The starting design was a 119-residue nanobody (VHH) modelled against a mostly helical surface of an Hpt domain-containing protein from an unclassified Glaciimonas.

Target sequence: MNLARNNEMDERAIDLDILREFVGDDADILKHFLGRFFDALRTGMLNMRSMILLEQWTEVSALVHTLKTSALAIGAVKFATLCGAIEKLAALPLTCESEIDPRKILIQELNRSFIDVENAVNDVLPLVAPRWSTNES

Starting design: EVQLLESGGGLVQPGGSLRLSCAASGRISSLNSVAWFRQAPGKERELVSEIFSDGSIDYADSVKGRFTISRDNSKNTLYLQMNSLKPEDTAVYYCNAFIPGYNPPGLYWGQGTLVTVSS

Predicted structure:
């Protein structure tokens, strides 16, 4: 699917209806798997930072392929599309004379999309310190 | 590609025990978690127990102290030992494997095995 070409897709950061296709409609089960998929994305984003610093673009390409598949499970289509673009570009043996590295531009866009995914997940379930926690004991 | 097959269900008296097995076919990547879920008649599916890739284990409050989850990685098999069974444990039990990043969605379910606890 070439979502970047059409730009007609829903710009929501996640889509729980996609996740429901895999795990059903129970709210507790949905929140459980949303958390597991998001943790996989978060861990991958952290690991990718190290790979980029070490110029390990082949490893980056393999990692974003994995992130793409996990993002599709929760309907994070924009994030997944960026992963696909980075996957292709990072696999190329680029020797660039330009001052602009297109891989790093796409990585910046991926980071912004990850923040949107994180915010959307936080609106559904608290991660560590929920915004809506109460003082009740 | 991964297929899960549960076995070990059946009819048992309250207070009895059963051991469920879940055999996986195909290869599973090194990063996964495995779980048991159950669905009682007329109810939503619920998590029973889960083993994470780091080996840590979680249990639903309703089964703590009675059920024990375990895994034999050499056989790609997940187990659920169920002791002190109660009528409310009656359900279809499903095996689940979660392998993030392995073929979308990376989520695999067995067909289920029925456990009936009845006097």
């Amino acid at each position: 699917m070439n979502l970047a070409r059409n730009n007609e897709m829903d710009e929501r950061a996640i889509d729980l209806d996609i996740l429901r296709e895999f795990v059903g409609d129970d709210a507790d089960i949905l929140k459980h798997f949303l958390g597991r998929f998001f943790d996989a994305l978060r861990t991958g984003m952290l690991n990718m930072r190290s790979m980029i610093l070490l110029e390990q673009w082949t490893e980056v390409s393999a990692l974003v392929h994995t992130l793409k598949t996990s993002a599709l499970a929760i309907g994070a289509v924009k994030f997944a599309t960026l992963c696909g673009a980075i996957e292709k570009l990072a696999a190329l043996p680029l020797t660039c004379e330009s001052e602009i590295d297109p891989r790093k531009i796409l990585i910046q866009e991926l980071n912004r999309s990850f923040i949107d995914v994180e915010n959307a997940v936080n609106d559904v379930l608290p991660l560590v310190a929920p915004r809506w926690s109460t003082n009740e004991s | 590609e991964v297929q899960l097959l549960e076995s070990g269900g059946g009819l048992v008296q309250p207070g009895g025990s059963l051991r469920l097995s879940c055999a996986a076919s195909g290869r599973i990547s090194s990063l996964n978690s495995v779980a048991w879920f159950r669905q009682a008649p007329g109810k939503e599916r619920e998590l029973v127990s889960e083993i994470f890739s780091d080996g840590s284990i979680d249990y639903a409050d309703s089964v703590k102290g009675r059920f024990t989850i375990s895994r034999d990685n050499s056989k790609n098999t997940l187990y659920l030992q169920m002791n002190s069974l109660k009528p409310e444990d009656t359900a279809v039990y499903y095996c689940n494997a979660f392998i993030p990043g392995y073929n979308p969605p990376g989520l695999y379910w067995g067909q289920g095995t029925l456990v009936t606890v009845s006097s």

Every statement about binding derives from a computed assessment of a predicted structure; nothing was measured. Residues are numbered sequentially along each chain, without an antibody scheme.

The binder engaged the target through both framework and loops. Its framework residues F37 and W109, with N96 and L107 of CDR3, surrounded target F33, while its S33, E50 and F98 met target R36. Other CDR3 residues reached target F22, A40 and T69. This design was the first reference, the running best on which each candidate was built and against which it was judged.

## Candidate 1: S33E

S33E replaced a CDR1 serine that hydrogen-bonded to target R36. Predicted affinity was lower. No reliable pose emerged, and although glutamate can pair with arginine, a longer acid may have fitted poorly where binder E50 already did so.

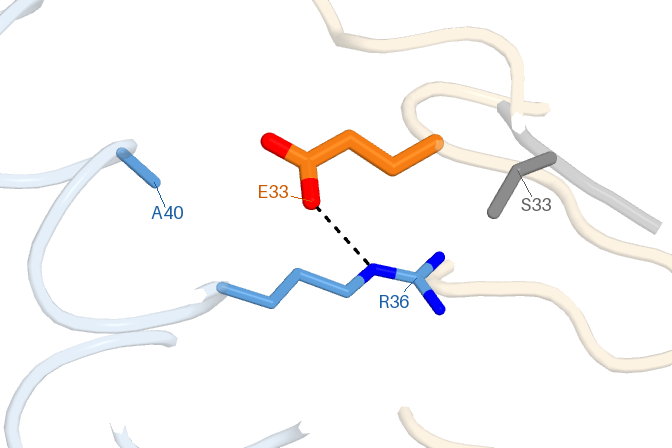
S33E beside target R36 and A40, with the old side chain in gray, the new one in orange and target residues in blue. Throughout, dashed lines are the polar contacts of just the one model drawn; the text goes by what most predictions agree on, which may be fewer bonds.

## Candidate 2: F98M+G101K

In CDR3, F98 lay against target R36 and F37, and G101 formed a backbone hydrogen bond with target T69. With F98M+G101K, the design was expected to be a weaker binder. Its placement was uncertain, and either the lost aromatic ring or the added lysine could have been responsible.

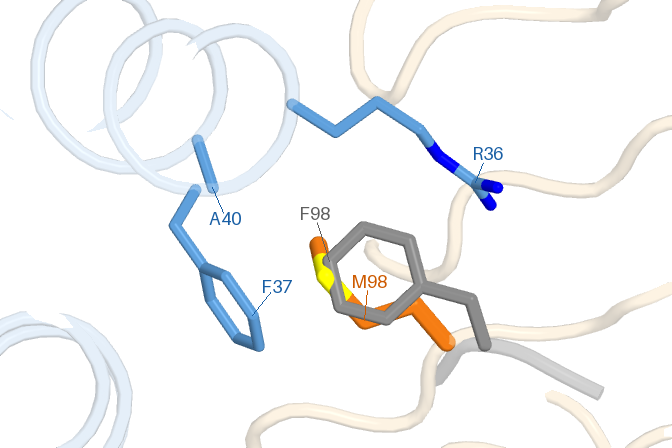
F98M with target R36, F37 and A40.

## Candidate 3: E50Q+G101S

E50Q+G101S altered the glycine bonded to target T69 and a CDR2 glutamate that made a salt bridge with target R36 and a hydrogen bond with H32. The pair lowered predicted affinity and left the pose unresolved. Neutral glutamine cannot form a salt bridge, a plausible cost, though the serine may also have contributed.

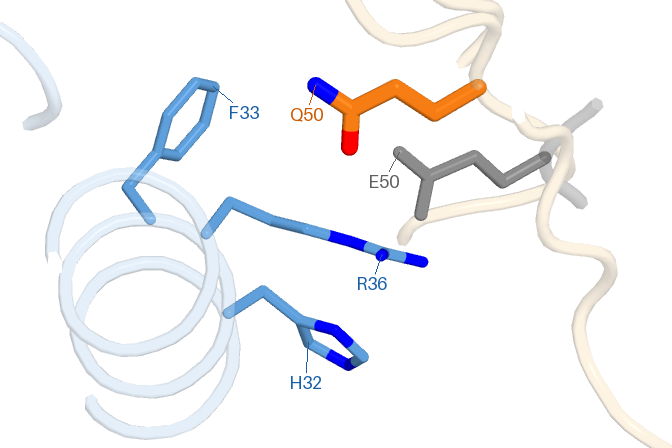
E50Q with target H32, F33 and R36.

## Candidate 4: F98D+P105E

F98D+P105E put two acids into CDR3, where F98 had touched target R36 and F37, and P105 target F22. A weaker binder was predicted, with no dependable geometry. Burying carboxylates against aromatic rings is generally costly, which may explain the result.

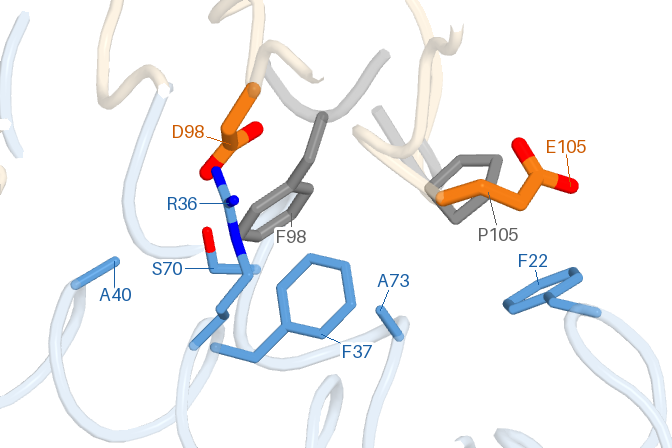
P105E and F98D with target F22, R36, F37, A40, S70 and A73.

## Candidate 5: P100E

P100E exchanged the CDR3 proline resting on target A40 for glutamate. Predicted affinity fell below that of the reference. The new contacts could not be established, but a long, charged side chain probably suited the small, nonpolar alanine poorly.

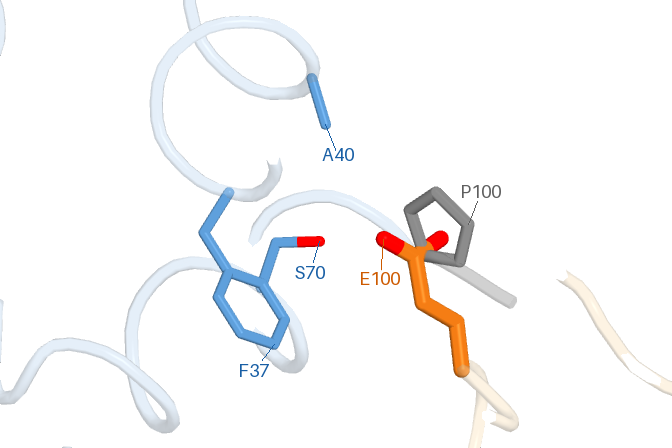
P100E with target F37, A40 and S70.

## Candidate 6: G101P+L107F

G101P+L107F changed two CDR3 residues, the glycine bonded to target T69 and the leucine against target F33. This candidate was expected to be a weaker binder and could not be placed with confidence. Proline restricts the backbone and lacks an amide hydrogen, while phenylalanine needs more room; either might have disturbed the fit.

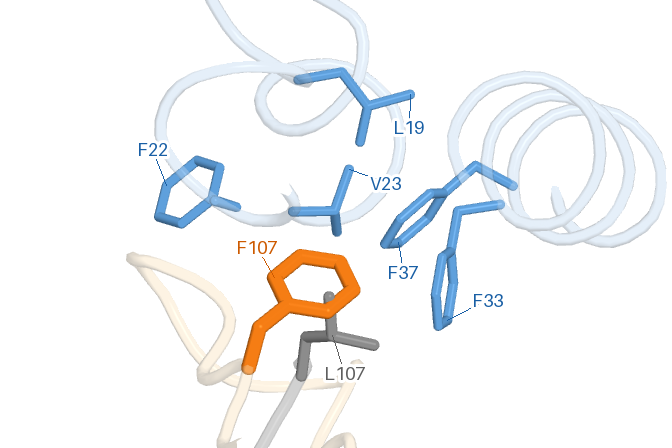
L107F with target L19, F22, V23, F33 and F37.

## Candidate 7: P105T

P105T substituted threonine for the CDR3 proline that contacted target F22. The result was lower predicted affinity and no trustworthy pose. The proline ring may have both shaped the loop and offered a nonpolar face to the phenylalanine.

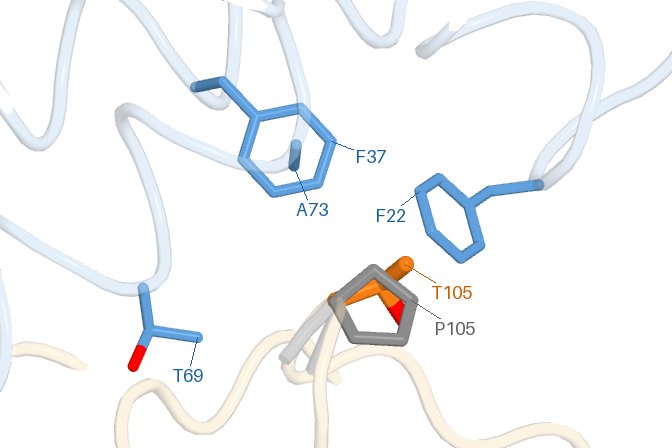
P105T with target F22, F37, T69 and A73.

## Candidate 8: P100A

P100A placed alanine at the CDR3 position that rested on target A40. Predicted affinity was much higher, and this candidate became the reference. The alanine only grazed target A40 and S70, but the pose shifted. Binder E50 lost its hydrogen bond to target H32, binder P104 left target T69, and binder E44 approached the like-charged target D28. These changes do not explain the gain; a small residue free of proline's constraint may have let the loop settle better.

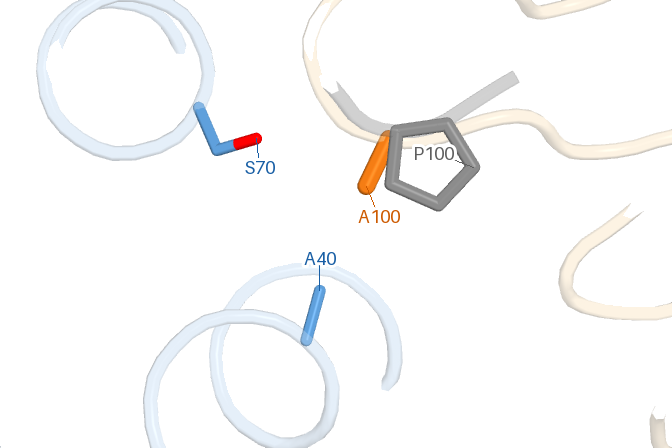
P100A with target A40 and S70.

## Candidate 9: Y102G

Y102G removed a CDR3 side chain that only brushed target T69. The design was expected to be a much weaker binder, even though G102 gained a backbone hydrogen bond to T69. The contacts offered no explanation, but a second consecutive glycine may have made the loop too flexible.

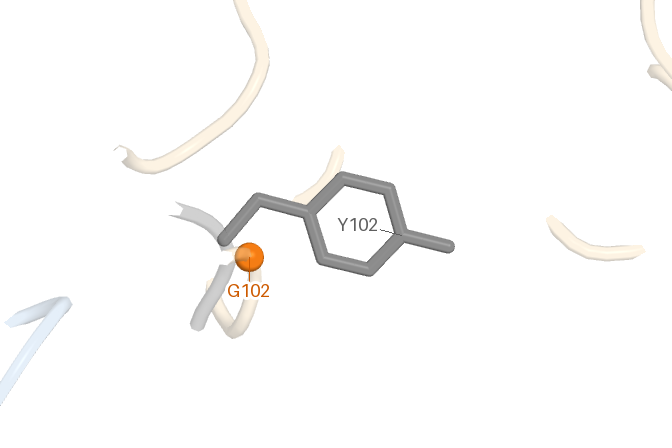
Y102G, with no target residue near enough to be drawn.

## Candidate 10: E50N+F98W

E50N+F98W changed two partners of target R36: the salt-bridging glutamate and the phenylalanine, which in this reference also touched target F33 and F37. Predicted affinity was far lower, and no convincing pose was found. The missing charge, the bulkier ring or both could have disrupted this cluster.

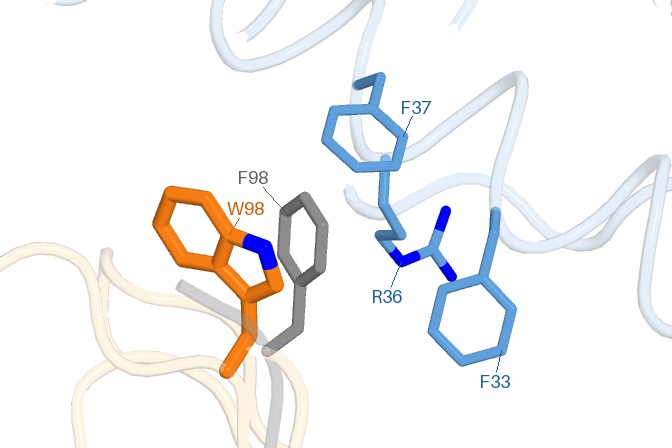
F98W laid onto the reference pose, with target F33, R36 and F37.

## Candidate 11: F52I+G101F

F52I+G101F replaced a CDR2 ring lying against target R36 and the glycine whose backbone now bonded to both target T69 and S70. Predicted affinity was essentially unchanged, and the reference was kept. I52 scarcely reached R36, and F101 traded the hydrogen bonds for packing against target T66. Binder E50 stopped packing against R36 but regained its bond to target H32, and binder L107 reached target V23. Gains and losses may have cancelled, so glycine was not indispensable at 101.

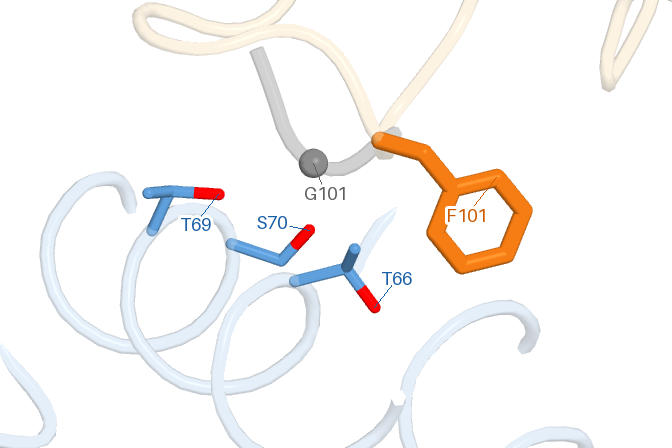
G101F with target T66, T69 and S70.

## Candidate 12: N96V+G101L

N96V+G101L made CDR3 more hydrophobic at the asparagine touching target F33 and the glycine bonded to target T69 and S70. A much weaker binder was expected, and its orientation was unclear. Since position 101 had accepted phenylalanine alongside F52I, bulk there seemed an incomplete explanation; the branched valine may have fitted poorly, but it was not tested alone.

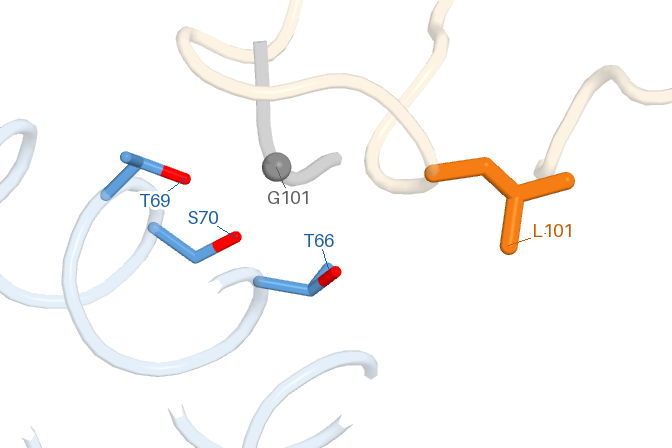
G101L laid onto the reference pose, with target T66, T69 and S70.

## Candidate 13: L107V

L107V shortened the CDR3 leucine that lay against target F33. Predicted affinity was higher, and the edit joined P100A in the reference. V107 contacted target V23, F33 and F37, while binder W109 gained contact with target I29. The compact side chain probably allowed closer seating on this hydrophobic patch.

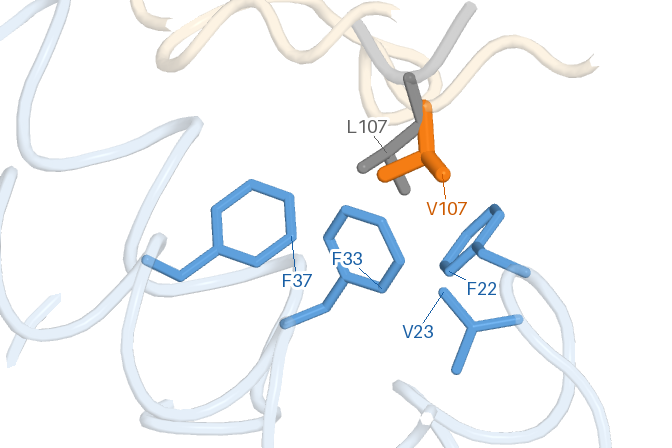
L107V with target F22, V23, F33 and F37.

## Candidate 14: F98T

F98T replaced the CDR3 ring that spanned target F33, R36 and F37. This single edit gave much lower predicted affinity, without a credible pose. A small, polar threonine presumably could not fill the space between two aromatic rings and the arginine.

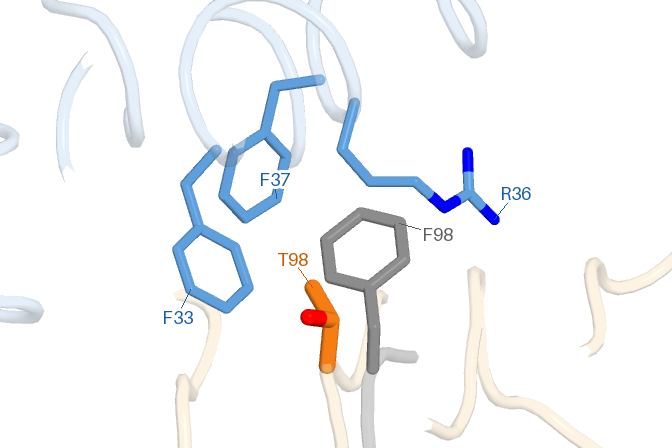
F98T with target F33, R36 and F37.

## Candidate 15: D54Q+Y102R

D54Q+Y102R altered a CDR2 aspartate with no consistent target contact and the CDR3 tyrosine that skimmed target T69. Expected to be a stronger binder, this candidate became the reference. The new residues were just as peripheral, while binder R45 lost a backbone hydrogen bond to target D26 and binder P105 lost contact with target F37. Direct contacts thus did not account for the gain. Both edits made the binder more positive, which may have suited a target with net negative charge.

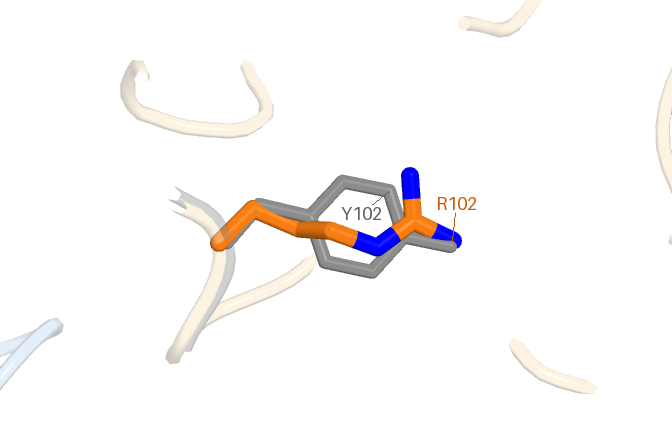
Y102R, with no target residue near enough to be drawn.

## Candidate 16: G101S+P105F

G101S+P105F enlarged two CDR3 residues, the glycine bonded to target T69 and S70 and the proline against target F22 and A73. Predicted affinity was lower. S101 touched target T66 in place of the hydrogen bonds, and F105 kept F22 but lost A73. Either loss could have mattered.

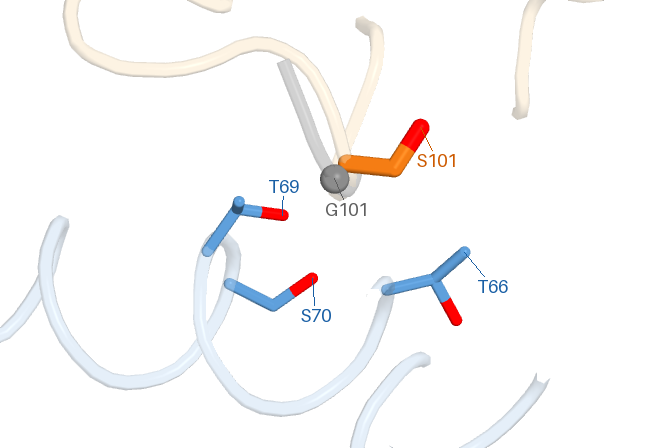
G101S with target T66, T69 and S70.

## Candidate 17: E50Q

E50Q, this time alone, neutralized the CDR2 glutamate paired with target R36. The design was expected to be a much weaker binder, and its pose was indeterminate. Because glutamine nearly matches glutamate in size, the lost salt bridge was the likely cause.

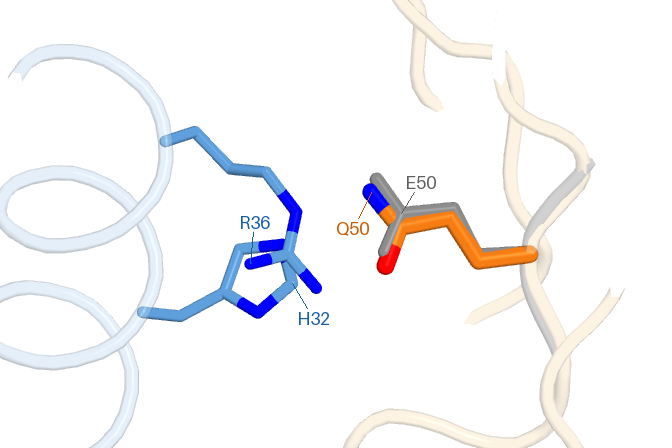
E50Q laid onto the reference pose, with target H32 and R36.

## The resulting design

The best design carried D54Q+P100A+Y102R+L107V. It had a confidently modelled interface and much higher predicted affinity than the start.

Final sequence: EVQLLESGGGLVQPGGSLRLSCAASGRISSLNSVAWFRQAPGKERELVSEIFSQGSIDYADSVKGRFTISRDNSKNTLYLQMNSLKPEDTAVYYCNAFIAGRNPPGVYWGQGTLVTVSS

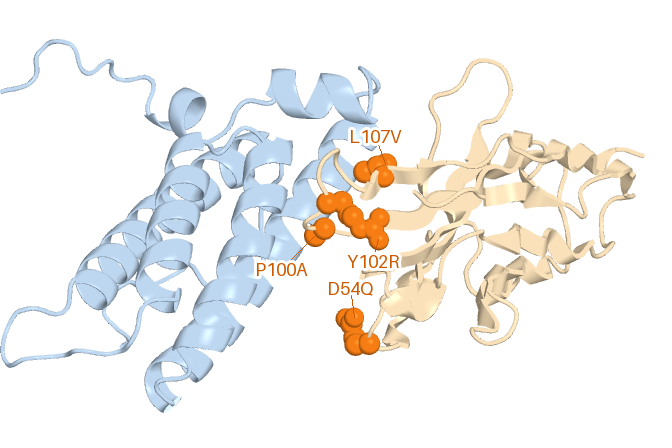
The final complex, with the target in pale blue, the binder in pale orange and side chains that differ from the start as orange spheres.

The predictions favored a binder that met target R36 with an acid at position 50 and covered target F33 and F37 with phenylalanine at 98 and a compact valine at 107. Binder F37, N96 and W109 completed the packing around target F33. In the rest of CDR3, they favored alanine at 100 and proline at 105, against target F22 and A73. Glycine at 101 supplied backbone bonds to target T69 and S70, although one paired replacement was tolerated. At the periphery, binder Q54 and R102 were favored as a pair.

The predictions argued against neutralizing binder E50, placing glutamate at 33 or 100, or putting glycine at 102. Every candidate that replaced binder F98 or P105 also had lower predicted affinity, although only threonine was tested alone at each.